The target was a TetR family transcriptional regulator from Deinococcus.

Target sequence: MRALDQIAGSIRAGYVHSTTVLNTLIETENEGGLNAVRRVERHLDNGMQAMLQRQHPRADLVQVWLGATRAYLVSRAEQRQAV

Starting nanobody (VHH), numbered sequentially along the chain: QVQLVESGGALVQPGGSLRLSCAASGFTFIAKMMRWYRQAPGKEREWVAAIVSTGRATTYEDSVKGRFTISRDDARNTVYLQMNSLKPEDTAVYYCAALVFPRGGIIRAGGSFDHWGQGTQVTVSS

Here is the predicted structure of the unmutated complex.
């Protein structure tokens, strides 16, 4: 899944561009639907727990990805409920 | 228009307990890590506790571990700090912070993107 490669690359680099985060999530949904985005959220949530437990210096970047993924899923759910 | 409003600060005796609240608005609360900081007179502001956006992981500064508990209520857009076994060295203004990133730009590890409330005073005196 290309999203996991983007996330791992940003963690290695120590930074991420905010538009890369959003575009990655859009492309994830386009390729595998919202279920693919939910799988990304699950991976990020599990990774976040491990990183906080170790006090990893790049935990805040994982939180950027996790927070953006959660916001994306909320926004998409609201759009699908709109009449 | 991020707004963070802390409340619940008071004068308490050593060994006492206090619960701080922080009401948040102007951002998607469930997407954000929330943090508590404190600043004692004449000192730098220091980190106290953090809770991830999902609420499943928390972390604490060593001097408060075991005594303080951070929690969040997503339905009320509120984060809490339960403070037990309070000590005079816990005397400080306590600040709630949200890690809010710009929509355009580069986000670097270790960068500060916290938005802050006005704080609430906690005084622990014998």
């Amino acid at each position: 899944m290309r999203a996991l490669d983007q996330i791992a690359g940003s963690i290695r680099a120590g930074y991420v561009h905010s538009t890369t985060v959003l575009n990655t999530l859009i492309e994830t949904e386009n390729e595998g639907g919202l279920n693919a985005v939910r799988r990304v959220e699950r991976h990020l949530d599990n990774g976040m727990q491990a990183m906080l437990q170790r006090q990893h210096p790049r935990a805040d970047l994982v939180q950027v990805w996790l927070g953006a993924t959660r916001a994306y899923l909320v926004s998409r759910a609201e759009q699908r409920q709109a009449v | 228009q991020v707004q963070l409003v802390e409340s619940g600060g008071a004068l308490v005796q050593p060994g006492g307990s206090l619960r701080l609240s922080c009401a948040a608005s102007g951002f998607t609360f469930i997407a954000k890590m929330m943090r508590w900081y404190r600043q004692a007179p004449g000192k730098e502001r220091e980190w106290v506790a953090a809770i991830v956006s999902t609420g499943r992981a928390t972390t604490y500064e060593d001097s408060v571990k075991g005594r303080f508990t951070i929690s969040r209520d997503d339905a009320r857009n509120t984060v809490y700090l339960q403070m037990n076994s309070l000590k005079p060295e816990d005397t400080a203004v306590y600040y709630c912070a949200a890690l809010v990133f710009p929509r355009g730009g580069i986000i670097r590890a270790g960068g500060s993107f916290d938005h802050w409330g006005q704080g609430t005073q906690v005084t622990v005196s014998s």

All structures and effects on binding were predicted computationally rather than measured.

## Design 1: R108F

Binder R108, which lay in CDR3 against target Y15, was replaced with phenylalanine. The variant was a comparable predicted binder, and the starting design remained the incumbent. F108 also rested against Y15, while binder A31 lost contact with target A71. An aromatic ring could plausibly stand in for arginine's flat guanidinium group beside a tyrosine.

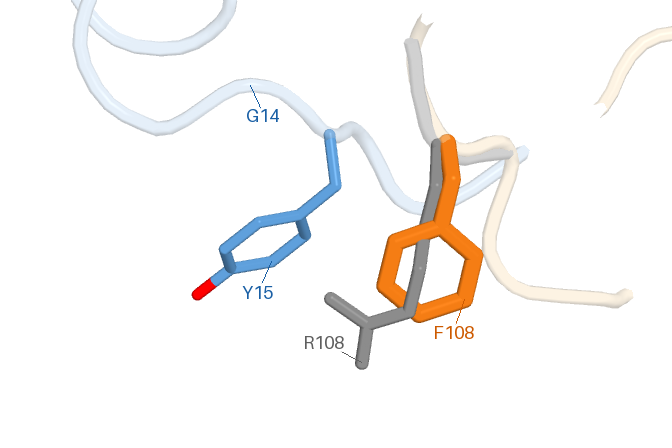
R108F beside target G14 and Y15, with the old side chain in gray, the new one in orange and target residues in blue. Dashes in these pictures mark polar contacts in a single prediction; the text follows the consensus of the predictions, so the two can differ.

## Design 2: M33I and V52T

M33I in CDR1 and V52T in CDR2 replaced residues that touched target Q63 and M48, respectively. Together they gave a poorer predicted binder than the incumbent. No reliable pose emerged. Branching at position 33 or a hydroxyl beside nonpolar M48 may have been unfavorable, but the effects were not separated.

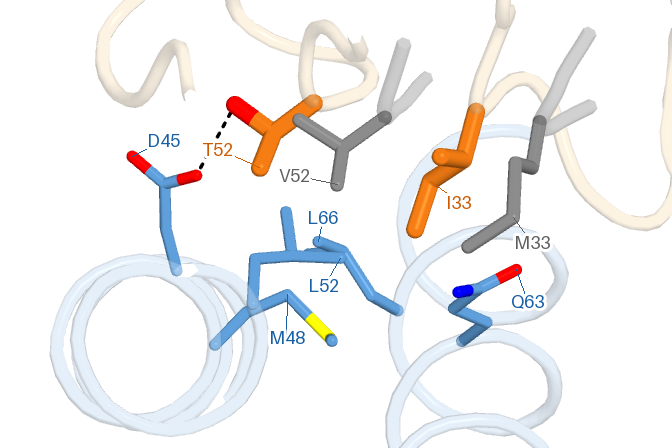
M33I and V52T with target D45, M48, L52, Q63 and L66.

## Design 3: G105S

Serine replaced G105, a CDR3 residue hydrogen-bonded through its backbone to target S18. Predicted binding was essentially unchanged, and the incumbent was kept. S105 preserved the bonding to S18, and binder I107 gained packing against target V16. Because position 105 interacted through its main chain, a small side chain was probably easy to accommodate.

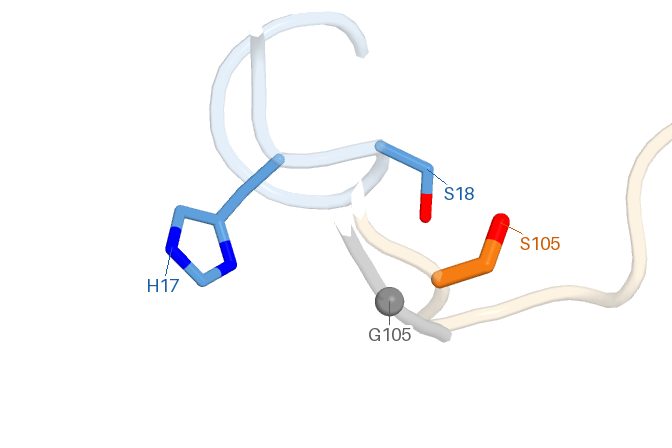
G105S next to target H17 and S18.

## Design 4: S53R and G104K

This design combined S53R in CDR2 with G104K in CDR3. S53 had hydrogen-bonded to target Q63, and the G104 backbone to target S18. The result was a far poorer predicted binder than the incumbent and could not be placed with confidence. Long, charged side chains may have crowded sites that held small residues, although neither replacement was tested alone.

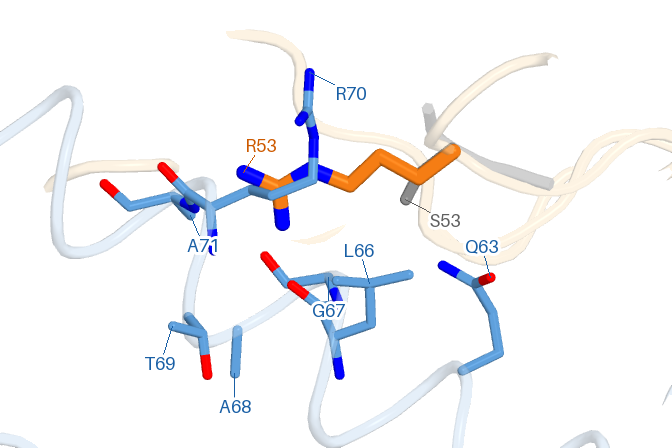
S53R superimposed on the incumbent's pose, near target Q63 and L66 through A71.

## Design 5: R108D

R108D put aspartate in place of the CDR3 arginine that contacted target Y15. Relative to the incumbent, it was a poorer predicted binder. Its pose was uncertain. Since phenylalanine had been tolerated, loss of a broad surface against Y15 seemed a likelier cause than loss of positive charge alone.

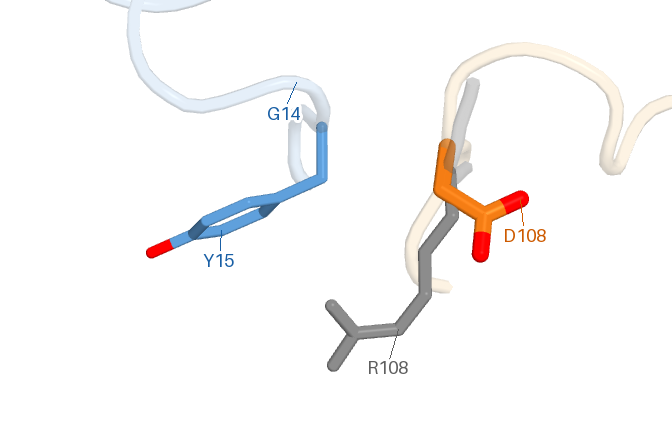
R108D alongside target G14 and Y15.

## Design 6: V52W

In CDR2, V52 had packed against target M48 and was changed to tryptophan. A poorer predicted binder resulted, leaving the incumbent in place. The new contacts could not be assigned reliably, but the indole was probably too large for the space that valine occupied against the target helix.

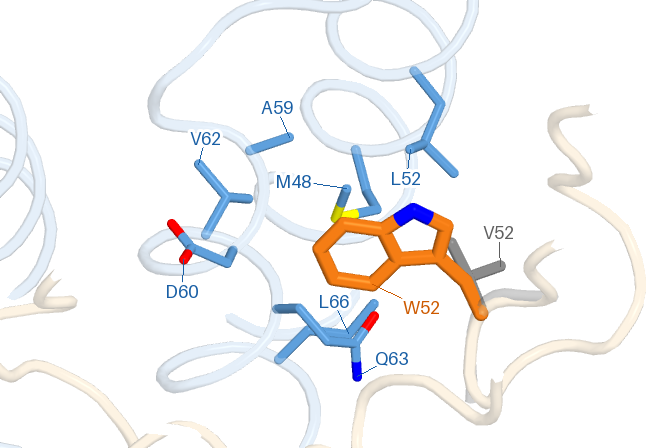
V52W overlaid on the incumbent's pose, among target residues including M48, L52, Q63 and L66.

## Design 7: A57M

A57M lengthened a CDR2 side chain that sat against target Q49 and L52. This made the nanobody a poorer predicted binder than the incumbent. No dependable binding geometry was obtained. The loop may have approached the helix too closely to admit methionine.

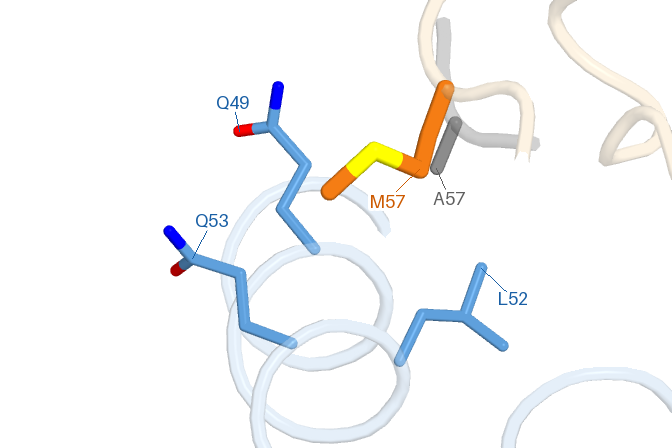
A57M with target Q49, L52 and Q53.

## Design 8: I30F

Phenylalanine replaced I30 in CDR1, which had touched target V74 and hydrogen-bonded through its backbone to target R70. The variant was a better predicted binder and became the incumbent, so I30F was carried forward. F30 packed against target R70, A71 and V74. The ring's wider coverage of this helix probably outweighed the loss of binder A31's contact with A71 and of binder G104's backbone bond to target S18.

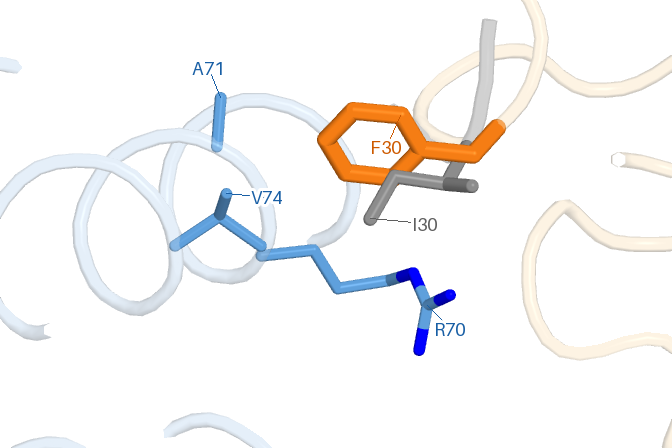
I30F beside target R70, A71 and V74.

## Design 9: A31I and V52T

A31I in CDR1 was paired with V52T in CDR2. In the incumbent, A31 lay against target G67 with its backbone hydrogen-bonded to Q63, while V52 contacted target M48 and L52. The pair produced a far poorer predicted binder, for which no trustworthy pose was found. Isoleucine may have obstructed the close approach to G67, and threonine may have suited the hydrophobic patch less well; their shares remained unknown.

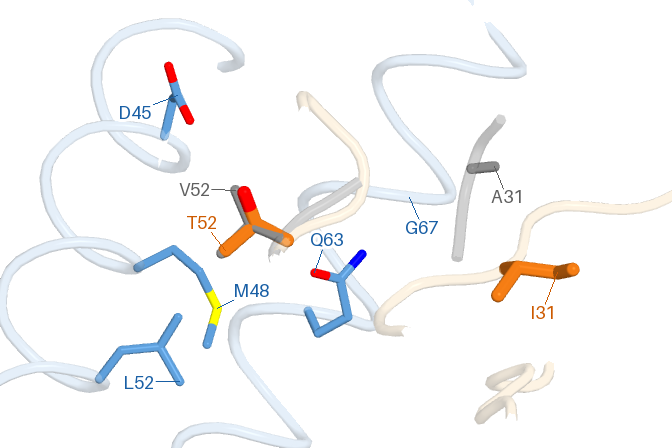
A31I and V52T laid onto the incumbent's pose, with target D45, M48, L52, Q63 and G67.

## Design 10: F30W and S53D

F30W enlarged the CDR1 ring that covered target R70, A71 and V74, and S53D replaced the CDR2 serine hydrogen-bonded to target Q63. Compared with the incumbent, this was a much poorer predicted binder. Its placement was unresolved. An oversized ring, a partly buried carboxylate or both could have been responsible.

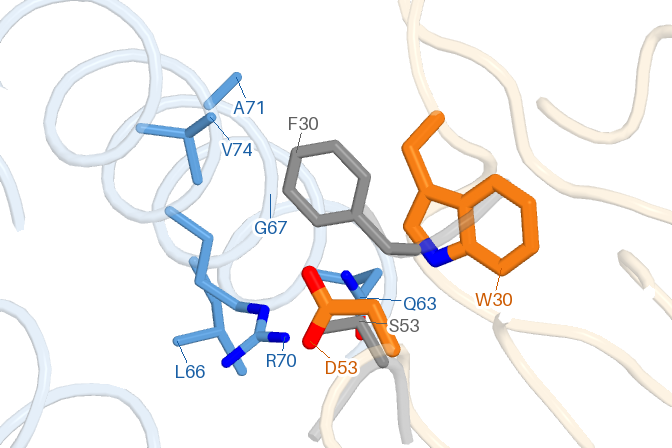
F30W and S53D superimposed on the incumbent's pose, with target Q63, L66, G67, R70, A71 and V74.

## Design 11: R108L

Leucine was introduced at CDR3 position 108, where arginine still leaned on target Y15. The design was a poorer predicted binder than the incumbent. L108 only grazed target G14, Y15 and L61. Binder W47, I107 and A109 gained packing with target Q55, V16 and G14, respectively, while binder R103 lost its backbone bond to target S18. Taken with R108F and R108D, this suggested that Y15 favored a large, flat partner over hydrophobicity alone.

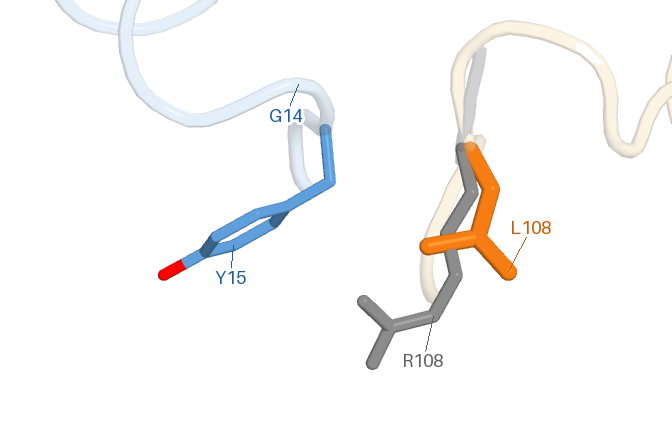
R108L near target G14 and Y15.

## Design 12: R56S and F101P

R56S replaced a CDR2 arginine that formed a salt bridge with target D45, and F101P replaced a CDR3 ring that touched target V64. The combination was a far better predicted binder and became the incumbent, with both replacements carried forward alongside I30F.

S56 hydrogen-bonded to target D45 and Q49, and P101 kept the V64 contact. Binder L99 and A109 gained packing against target Q63 and G14, respectively, whereas binder R103 lost its backbone bond to target S18. Serine may have supplied polar contacts without the cost of ordering a long side chain, and proline may have stiffened CDR3 in a suitable shape. Neither could be credited separately.

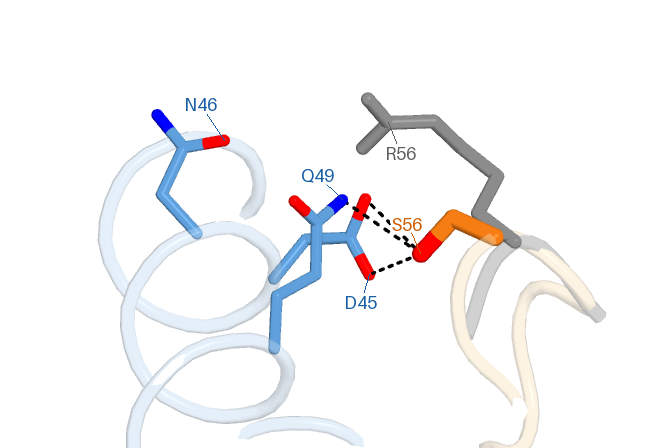
R56S with target D45, N46 and Q49.

## Design 13: M33T

M33T shortened the CDR1 side chain that rested on target Q63. It yielded a far poorer predicted binder than the new incumbent. T33 touched target M48 and L52 and hydrogen-bonded to Q63, while binder A50 and T59 gained contacts with target L52 and Q53, respectively. However, binder S53 lost its backbone and side-chain bonds to Q63, and binder T54 lost contact with target L66. The new interactions may have come at the expense of CDR2's fit.

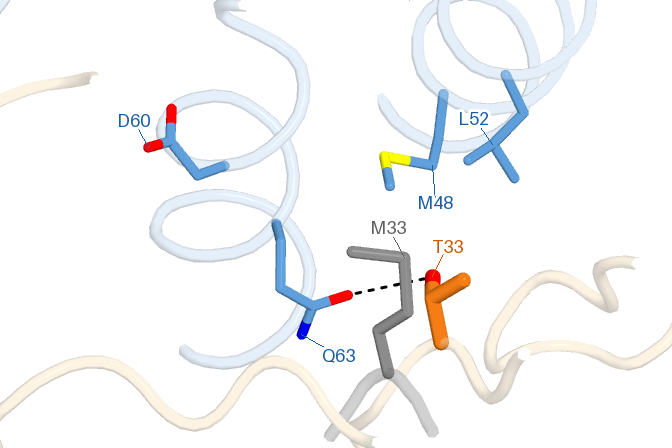
M33T among target M48, L52, D60 and Q63.

## Design 14: G105H

Histidine replaced G105 in CDR3, whose backbone was hydrogen-bonded to target S18. Against the incumbent, the variant was a much poorer predicted binder. H105 retained only the backbone-to-backbone bonding with S18. Binder G104 gained a backbone bond to S18, but binder I107 no longer packed against that residue. Given the earlier tolerance of serine, the bulkier imidazole probably disturbed the seating of the loop.

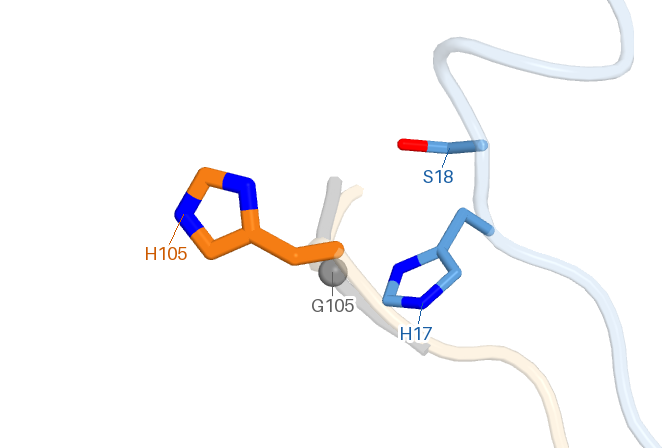
G105H beside target H17 and S18.

## Design 15: M33Y

M33, the CDR1 methionine contacting target Q63, was changed to tyrosine. The outcome was a far poorer predicted binder than the incumbent. Y33 reached target M48 and L52 as well as Q63, and binder R103 regained its backbone bond to target S18. As with M33T, binder S53 lost its backbone bond to Q63, suggesting that preserving this arrangement mattered more than adding packing at position 33.

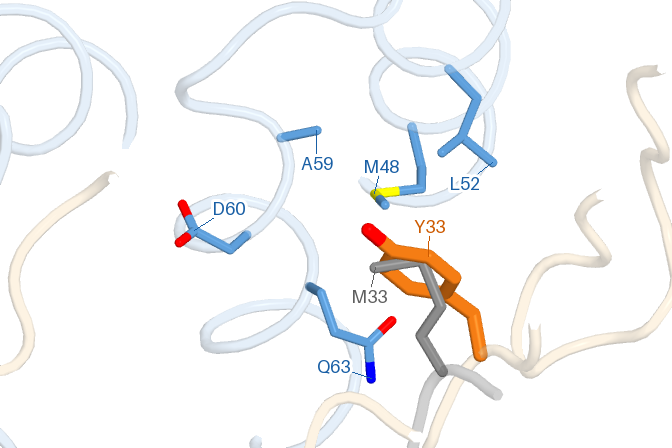
M33Y with target M48, L52, A59, D60 and Q63.

## Design 16: R35T

R35T exchanged the CDR1 arginine that formed a salt bridge with target D60 for threonine. This replacement alone made a far poorer predicted binder than the incumbent. T35 had no persistent contact with the target. Being short and neutral, it presumably could neither reach D60 nor offset its charge.

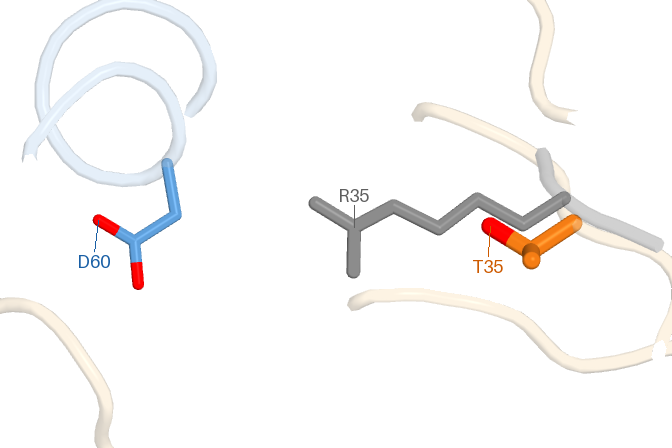
R35T and target D60.

## Design 17: S56Y and A57D

S56Y and A57D altered adjacent CDR2 residues, of which S56 had hydrogen-bonded to target D45 and Q49, and A57 had touched Q49. The variant was a much poorer predicted binder, and the incumbent was retained. It could not be positioned reliably. Tyrosine may have fitted the polar site poorly, or aspartate may have been repelled by D45, but the paired change did not distinguish these possibilities.

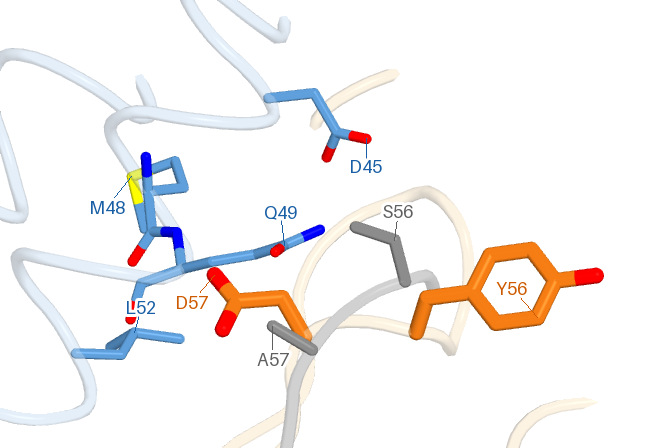
S56Y and A57D overlaid on the incumbent's pose, with target D45, M48, Q49 and L52.

## Final design and target preferences

Design 12, carrying I30F, R56S and F101P, ranked highest. It was a far better predicted binder than the starting nanobody, and its interface was modelled with moderate confidence.

Final sequence: QVQLVESGGALVQPGGSLRLSCAASGFTFFAKMMRWYRQAPGKEREWVAAIVSTGSATTYEDSVKGRFTISRDDARNTVYLQMNSLKPEDTAVYYCAALVPPRGGIIRAGGSFDHWGQGTQVTVSS

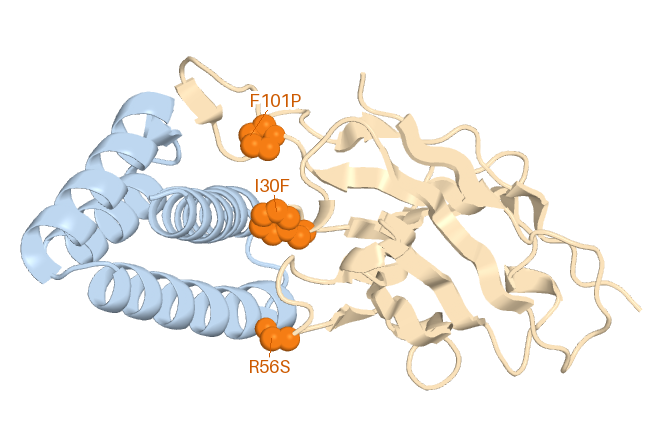
The final complex, with the target in pale blue, the binder in pale orange and side chains that differ from the start as orange spheres.

In CDR1, the predictions favored phenylalanine at position 30 across target R70, A71 and V74, methionine at 33 beside target Q63, and arginine at 35 opposite target D60. Along the target helices they favored compact binder residues: A31 against G67, nonpolar V52 against M48 and L52, S53 bonded to Q63, S56 bonded to D45 and Q49, and A57 against Q49. Support for A31, S53 and S56, as for P101 against target V64, came only from paired replacements.

In CDR3, the favored design paired the backbone of G105, I107 and A109 with that of target S18, V16 and G14, respectively. Position 105 accepted glycine or serine, and position 108 accepted arginine or phenylalanine against target Y15.

The predictions disfavored bulk at binder positions 52, 57 and 105, aspartate or leucine at 108, and loss of the salt bridge at 35. They also disfavored threonine or tyrosine at 33, where added packing came with a loss of hydrogen bonding between binder S53 and target Q63.